A tyrosine sits midway along a β-strand of Lipoprotein SmpA/OmlA domain-containing protein, from Bacteria candidate phyla. That strand, together with a short helix and neighbouring loops, forms the target site for an 85-residue minibinder. All structures and outcomes here are computed predictions, plausible but untested by experiment.

Target sequence: MTMRRHPVLLALAVLAATACALHPGRMFPSPEPGEITVNTTDKGALVRMFGEPYQVGLDSGDQTWRWFYAEYGVRGEASKDLTVRFNPNGTVKSYSFSSNFPDDMKRLR

Starting binder: SDHEDPWEVLIRLLRRAVRAYEGSSKDEPVRLETELDGTRAEVVINPNGTVLLRMRTPRVTWHGFGYSSPAEALRALAEAAEAHR

Computed backbone of the complex, before any changes:
Amino acid sequence: MTMRRHPVLLALAVLAATACALHPGRMFPSPEPGEITVNTTDKGALVRMFGEPYQVGLDSGDQTWRWFYAEYGVRGEASKDLTVRFNPNGTVKSYSFSSNFPDDMKRLR
Amino acid sequence: SDHEDPWEVLIRLLRRAVRAYEGSSKDEPVRLETELDGTRAEVVINPNGTVLLRMRTPRVTWHGFGYSSPAEALRALAEAAEAHR
Repeated sequence: MTMRRHPVLLALAVLAATACALHPGRMFPSPEPGEITVNTTDKGALVRMFGEPYQVGLDSGDQTWRWFYAEYGVRGEASKDLTVRFNPNGTVKSYSFSSNFPDDMKRLR
Repeated sequence: SDHEDPWEVLIRLLRRAVRAYEGSSKDEPVRLETELDGTRAEVVINPNGTVLLRMRTPRVTWHGFGYSSPAEALRALAEAAEAHR
């Protein structure tokens, strides 16, 4: 091994790890009011709107999908979370959205 | 005041809305809102029992939609509060 774990290799590894930690989750567009319709919007529509979910799971027997994205920086952090619970037929049963991104805070009152 | 947990503000508002809903003719939505120490909260219970929840502080906005009953909404809100504390 010609470089023997020199500072350049360590610095590159730290930069890569730091970059991953600065943007946890996967970027997704924030939902607009009325875009998701309970009992009508289905999984295919959600994938078209927001991309693949970041996490899938079960909550009290219902399937759940979650989109999550965060940015961490010197001046603080911002994050957003869209969590959808499904009816057995694959339509939205209920959902929640949380955000402290400035654009979302301004748009959603 | 400044120390009150915003989630407790919304939970308390939801409990009030449920009482109003249970005593109503259920011909129109029950809509309650409050503003306390920078926390704005809103609860809507439709005649069919579905619930919408909104909460906003200077630091975050949170919306919950489509809960099929007040009982489901209470459970979901408790879970959301626990996840955000």

At the start, the binder's fourth strand runs alongside the target's, with binder Thr61, His63 and Phe65 making backbone hydrogen bonds to target Ser99, Phe97 and Tyr95, respectively. Each step tests a mutation against the incumbent, the best design so far.

## Step 1: Arg56Glu

Problem: What does reversing a charge on the binder's third strand do?

Solution: Arg56Glu is predicted to be severely damaging, so the starting design stays. The arginine lies against target Met105 and Arg109 and hydrogen-bonds to the Met105 backbone. Glutamate cannot donate that bond, which may be part of why the variant has no reliable placement on the target.

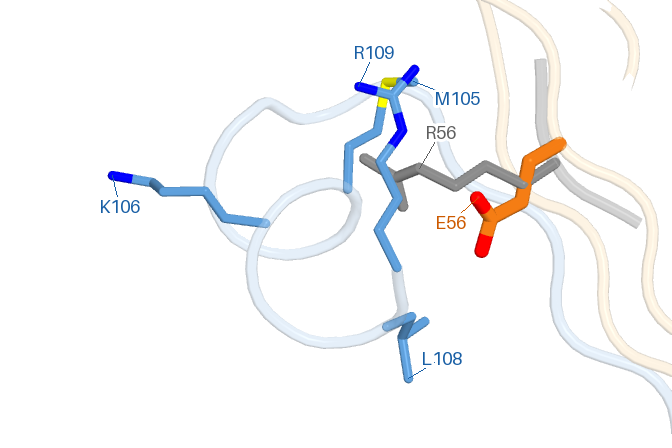
Arg56Glu near target Met105, Leu108 and Arg109, with the old side chain gray, the new one orange and target residues blue. Each close-up shows one of several predicted models, with close polar atoms joined by dashes; the text goes by what most predictions agree on, which may be fewer bonds.

## Step 2: Gly64Met

Problem: What if a glycine on the binder's fourth strand gains a long side chain?

Solution: The modelled interface improves, and Gly64Met joins the incumbent. Glycine only grazes target Tyr95 and Ser96. Methionine reaches target Pro31, Glu32, Pro33 and Phe97, and its backbone hydrogen-bonds to Phe97. Its flexible, nonpolar chain probably suits those rings.

The binder also shifts. Its Thr61 loses a backbone bond to target Ser99 and contact with Met105, its Val60 and Trp62 meet target Met105 and Phe97, respectively, and its Arg56 trades target Arg109 for Leu108.

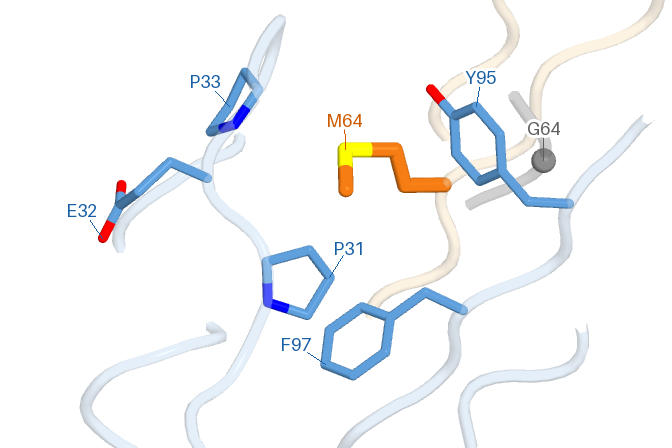
Gly64Met near target Pro31, Pro33 and Phe97, with the old binder overlaid on the new pose.

## Step 3: Met64Thr

Problem: How does a short, branched residue fare at the same position?

Solution: With Met64Thr the modelled interaction gets weaker, and methionine stays. Threonine keeps the backbone bond to target Phe97 but loses the packing against Pro31, Glu32, Pro33 and Phe97, apparently for lack of reach.

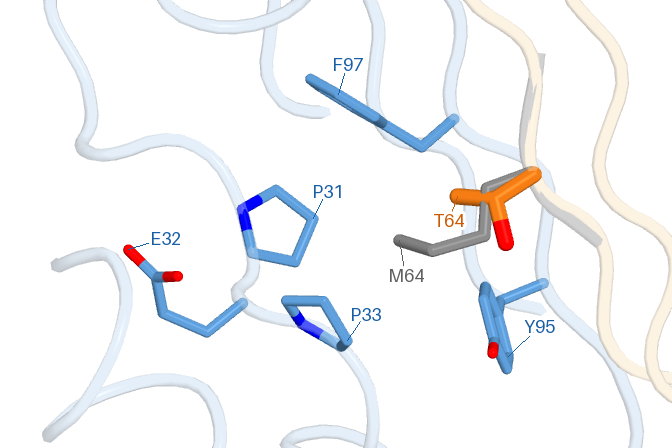
Met64Thr beside target Pro31, Glu32, Pro33 and Phe97.

## Step 4: Met64His

Problem: What about a polar ring there?

Solution: Met64His is predicted to be damaging and is dropped. Histidine retains the backbone bond to target Phe97, touches Pro33 and Tyr95, and hydrogen-bonds to Tyr95. That seems not to repay the lost packing with target Pro31, Glu32 and Phe97.

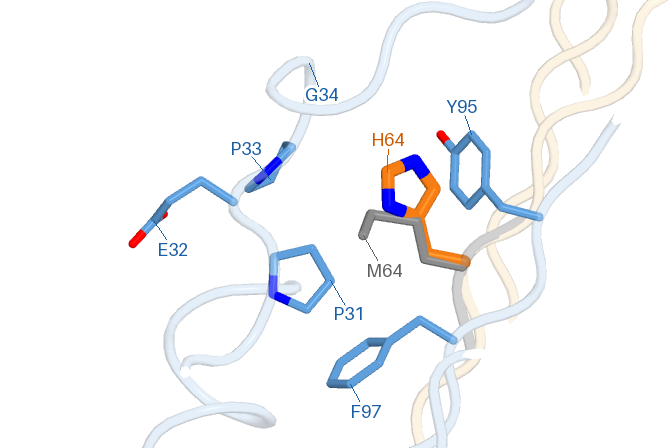
Met64His with target Pro33, Tyr95 and Phe97.

## Step 5: Phe65His

Problem: One place along the binder strand, how does histidine compare with phenylalanine?

Solution: The modelled interface deteriorates with Phe65His, so phenylalanine remains. Both rings rest against target Ser96, leaving the result unexplained by contacts. The larger, more hydrophobic ring may simply fit its surroundings better.

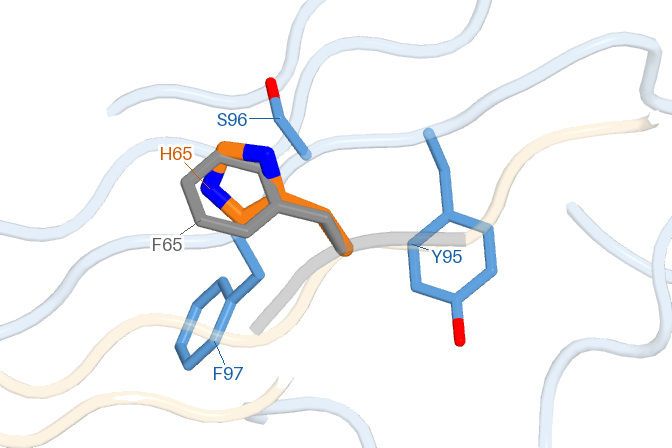
Phe65His alongside target Tyr95, Ser96 and Phe97.

## Step 6: Glu72Asn

Problem: What follows from replacing an acid on the binder's second helix with a shorter, neutral amide?

Solution: Glu72Asn makes the modelled interaction much weaker and is set aside. Glutamate only brushes target Lys93 and Ser94, while asparagine has no consistent contact. Such light contact hardly explains the loss, but longer-range attraction to the lysine might.

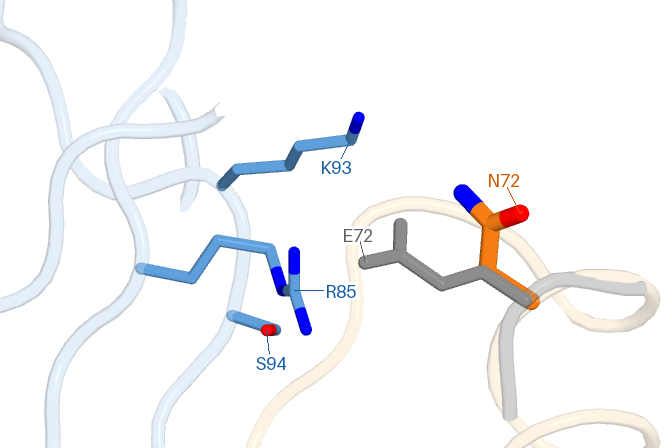
Glu72Asn near target Arg85, Lys93 and Ser94.

## Step 7: Gly66Thr

Problem: How does threonine, common in β-sheets, do in place of another glycine on the binder's fourth strand?

Solution: Gly66Thr is predicted to be highly damaging, and glycine is kept. Its backbone hydrogen-bonds to target Tyr95, whereas the threonine variant finds no dependable binding arrangement. A branched side chain may crowd the paired strands.

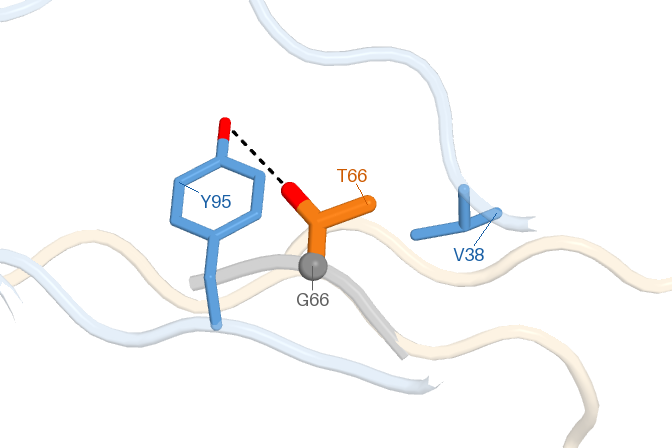
Gly66Thr with target Val38 and Tyr95.

## Step 8: Arg40Tyr

Problem: What happens when an arginine on the binder's second strand becomes aromatic?

Solution: Arg40Tyr is predicted to be tolerated, without displacing the incumbent. Arginine touches target Leu108 and Arg109, and tyrosine only Leu108, suggesting that the Arg109 contact is dispensable here.

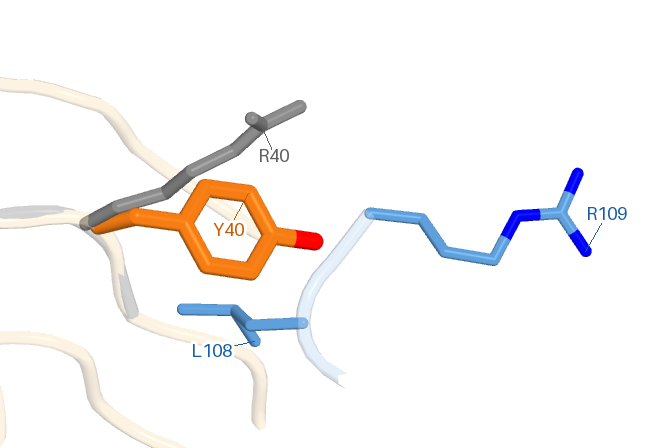
Arg40Tyr beside target Leu108 and Arg109.

## Step 9: Thr61Val

Problem: Does swapping a hydroxyl for a methyl on the binder's fourth strand matter?

Solution: Thr61Val leaves the modelled interface about the same, and threonine stays. These similarly shaped residues both merely skim target Ser99, Asn100 and Met105, so their polarity probably counts for little.

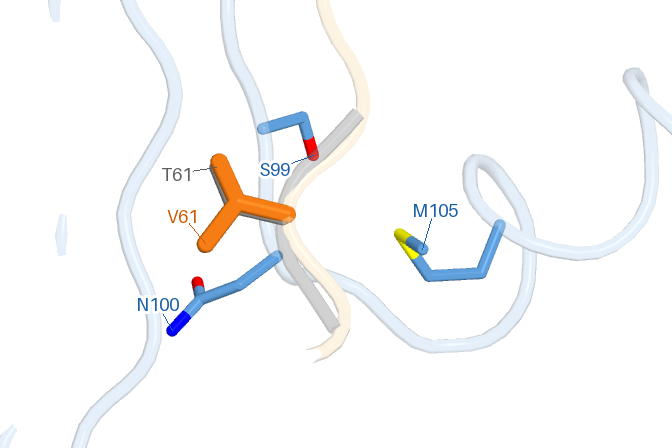
Thr61Val near target Ser99, Asn100 and Met105.

## Step 10: Glu72Lys

Problem: Back on the binder's second helix, what does a positive charge do?

Solution: The modelled interface deteriorates sharply, and Glu72Lys is discarded. Glutamate's faint contact with target Lys93 and Ser94 becomes a faint contact with Lys93 alone. Since both neutral and positive replacements fare badly, the negative charge is probably what matters.

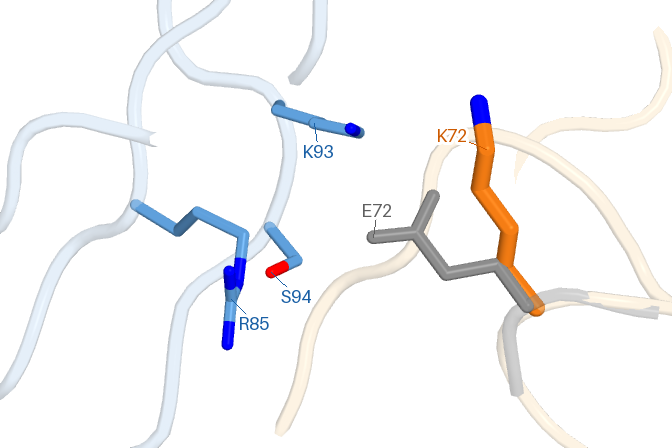
Glu72Lys with target Arg85, Lys93 and Ser94.

## Step 11: Ser68Ile

Problem: What if a small polar residue in the loop after the binder's fourth strand turns hydrophobic?

Solution: Ser68Ile is predicted to be damaging, so serine remains. Isoleucine gains packing against target Val38 and Lys93 but loses serine's backbone hydrogen bond to Lys93. Its bulk may pull the main chain out of bonding position.

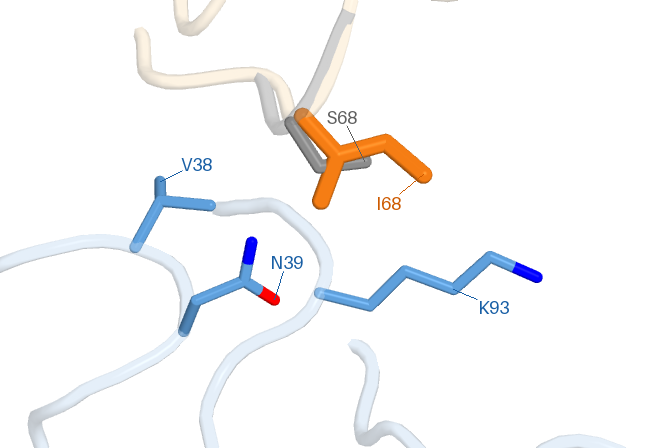
Ser68Ile beside target Val38, Asn39 and Lys93.

## Step 12: Thr61His

Problem: How does binder position 61 respond to a ring?

Solution: The modelled interaction holds steady with Thr61His, and the incumbent stands. Histidine settles against target Asn100, which threonine only grazes, while binder Arg56 loses contact with target Leu108. These changes may cancel, or both may be minor.

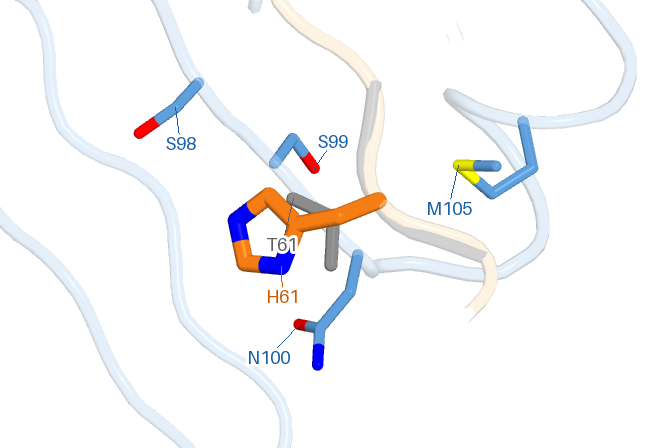
Thr61His near target Ser99, Asn100 and Met105.

## Step 13: Val60Gly

Problem: What comes of removing a side chain early in the binder's fourth strand?

Solution: The modelled interaction gets stronger, and Val60Gly is carried forward. Valine leans on target Met105, whereas glycine only skims Ser99, Asn100 and Met105. Farther away, binder Ser68 gains a hydrogen bond to target Asn39. The local contacts do not explain the gain, though glycine's flexibility may let the strand settle better.

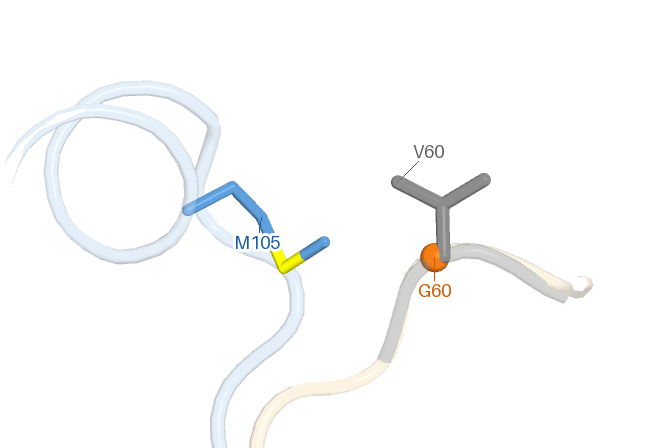
Val60Gly next to target Met105.

## Step 14: Trp62Tyr

Problem: On the same binder strand, how does tyrosine compare with the bulkier tryptophan?

Solution: Trp62Tyr is predicted to be advantageous and enters the incumbent. Tyrosine preserves the backbone bond to target Ser99 and the contacts with Met105 and Leu108, and adds Phe97, Asp104 and Arg107. The smaller ring seems to nestle better between the target's strand and helix.

Elsewhere, binder Arg40 gains contact with target Leu108 and a hydrogen bond to the Arg109 backbone, and binder Arg54 meets target Pro33. Binder Ser68 gives up its bond to target Asn39, and binder Glu72 loses packing against target Lys93.

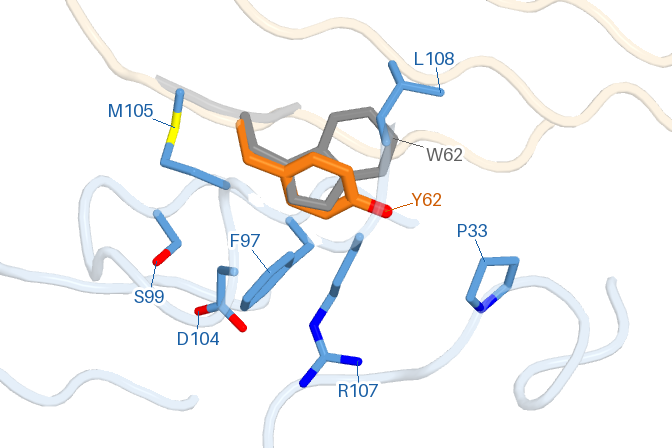
Trp62Tyr among target Phe97, Asp104, Met105, Arg107 and Leu108.

## Step 15: Arg54Leu

Problem: What does leucine do in place of an arginine on the binder's third strand?

Solution: Arg54Leu is predicted to be tolerated, though with no clear gain it is not adopted. Leucine still touches target Pro33 and Leu108 but cannot make arginine's hydrogen bond to the Arg107 backbone. Other changes may compensate: binder Arg56 bonds to the target's Met105 backbone and touches Leu108, and binder Met64 gains packing with target Phe97.

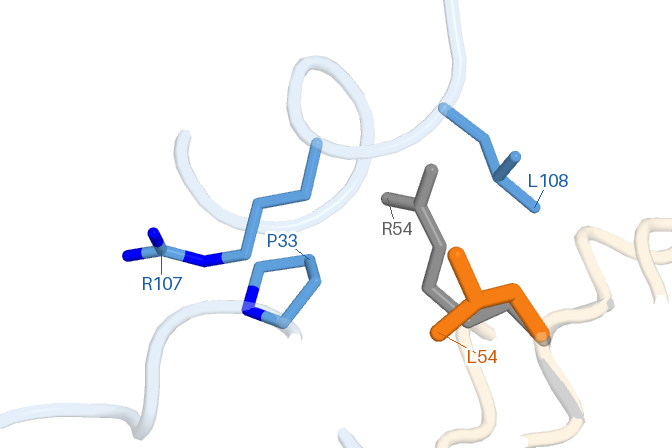
Arg54Leu with target Pro33, Arg107 and Leu108.

## Step 16: Met55Glu

Problem: What if the next residue on that binder strand becomes acidic?

Solution: Met55Glu makes little difference to the modelled interface, and methionine stays. Either residue has only glancing contact with target Leu108. Binder His63 gains a hydrogen bond to target Ser98, with no evident benefit.

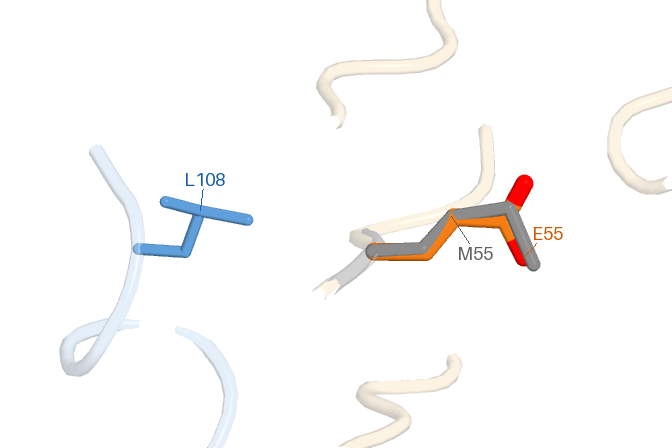
Met55Glu near target Leu108.

## Step 17: Thr61Tyr

Problem: How does a larger aromatic residue fare at binder position 61?

Solution: With Thr61Tyr the modelled interaction is about as strong as before, so the incumbent remains. Tyrosine turns a light touch on target Asn100 into fuller contact, and binder His63 again bonds to target Ser98. The position appears indifferent to the side chains tried.

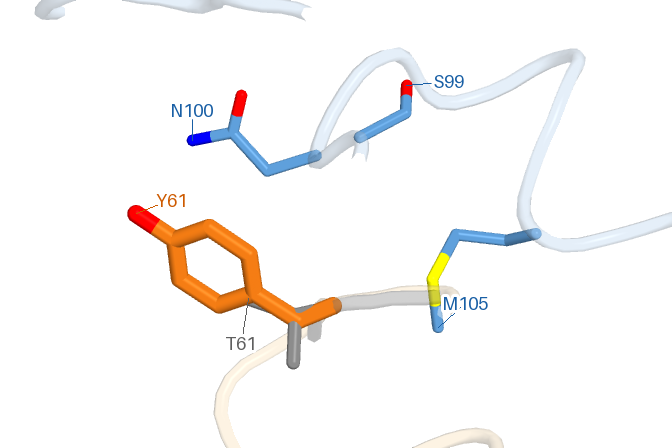
Thr61Tyr beside target Ser99, Asn100 and Met105.

## Step 18: Met55Ala

Problem: What happens when binder Met55 is trimmed to a methyl group?

Solution: Met55Ala is predicted to be neutral and is not kept. Alanine, like methionine, scarcely reaches target Leu108, and the bond from binder His63 to target Ser98 reappears. As with glutamate, the side chain seems to contribute little to the interface.

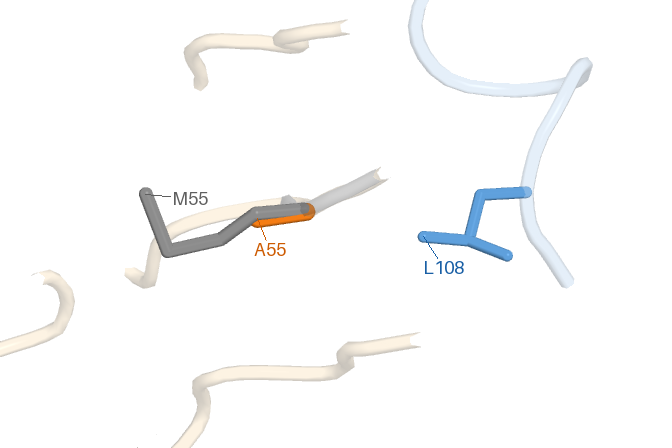
Met55Ala near target Leu108.

## Step 19: Arg56Ile

Problem: How does a branched hydrophobic residue do at binder position 56?

Solution: Arg56Ile is predicted to be tolerated, leaving the incumbent in place. Arginine now touches target Met105 and hydrogen-bonds to the Leu108 backbone. Isoleucine loses the bond but rests against both residues, while binder Tyr62 loses contact with target Met105. Nonpolar contact can apparently replace the bond, so glutamate's poor showing may reflect its charge, although it was tested in the starting design.

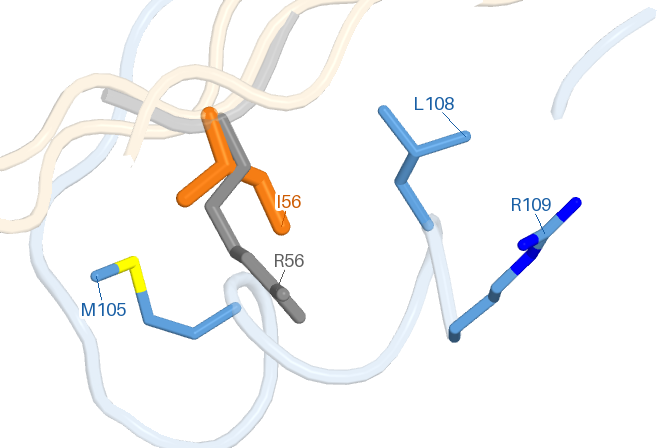
Arg56Ile with target Met105, Leu108 and Arg109.

## The best design

The best variant carries Val60Gly/Trp62Tyr/Gly64Met. Its modelled interface is far better than the starting one and is predicted with confidence.

Final binder: SDHEDPWEVLIRLLRRAVRAYEGSSKDEPVRLETELDGTRAEVVINPNGTVLLRMRTPRGTYHMFGYSSPAEALRALAEAAEAHR

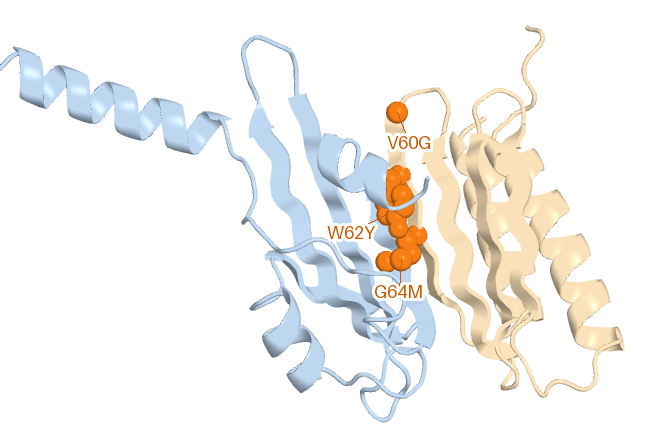
The final complex, with the target pale blue, the binder pale orange and the side chains changed by Val60Gly/Trp62Tyr/Gly64Met as orange spheres.

## What this target wants

The predictions favor a binder that pairs with the target's strand, through backbone bonds from binder positions 62, 64 and 66 to target Ser99, Phe97 and Tyr95. Position 62 does best with tyrosine against the target's helix, and position 64 with a long, nonpolar methionine reaching target Pro31 and Pro33. Around them, the preferred binder has glycine at 60 and 66, phenylalanine at 65, a small serine at 68, and a negative charge at 72 near target Lys93.

Binder arginines 40, 54 and 56 cover the target from Met105 to Arg109, but each can individually give way to the aromatic or hydrophobic residue tried. Binder positions 55 and 61 accept varied chemistry.

In the binder, the predictions argue most strongly against an acid at 56, threonine at 66 and losing the acid at 72. They also disfavor threonine or histidine at 64, histidine at 65, and a bulky residue at 68 that trades a backbone bond for packing.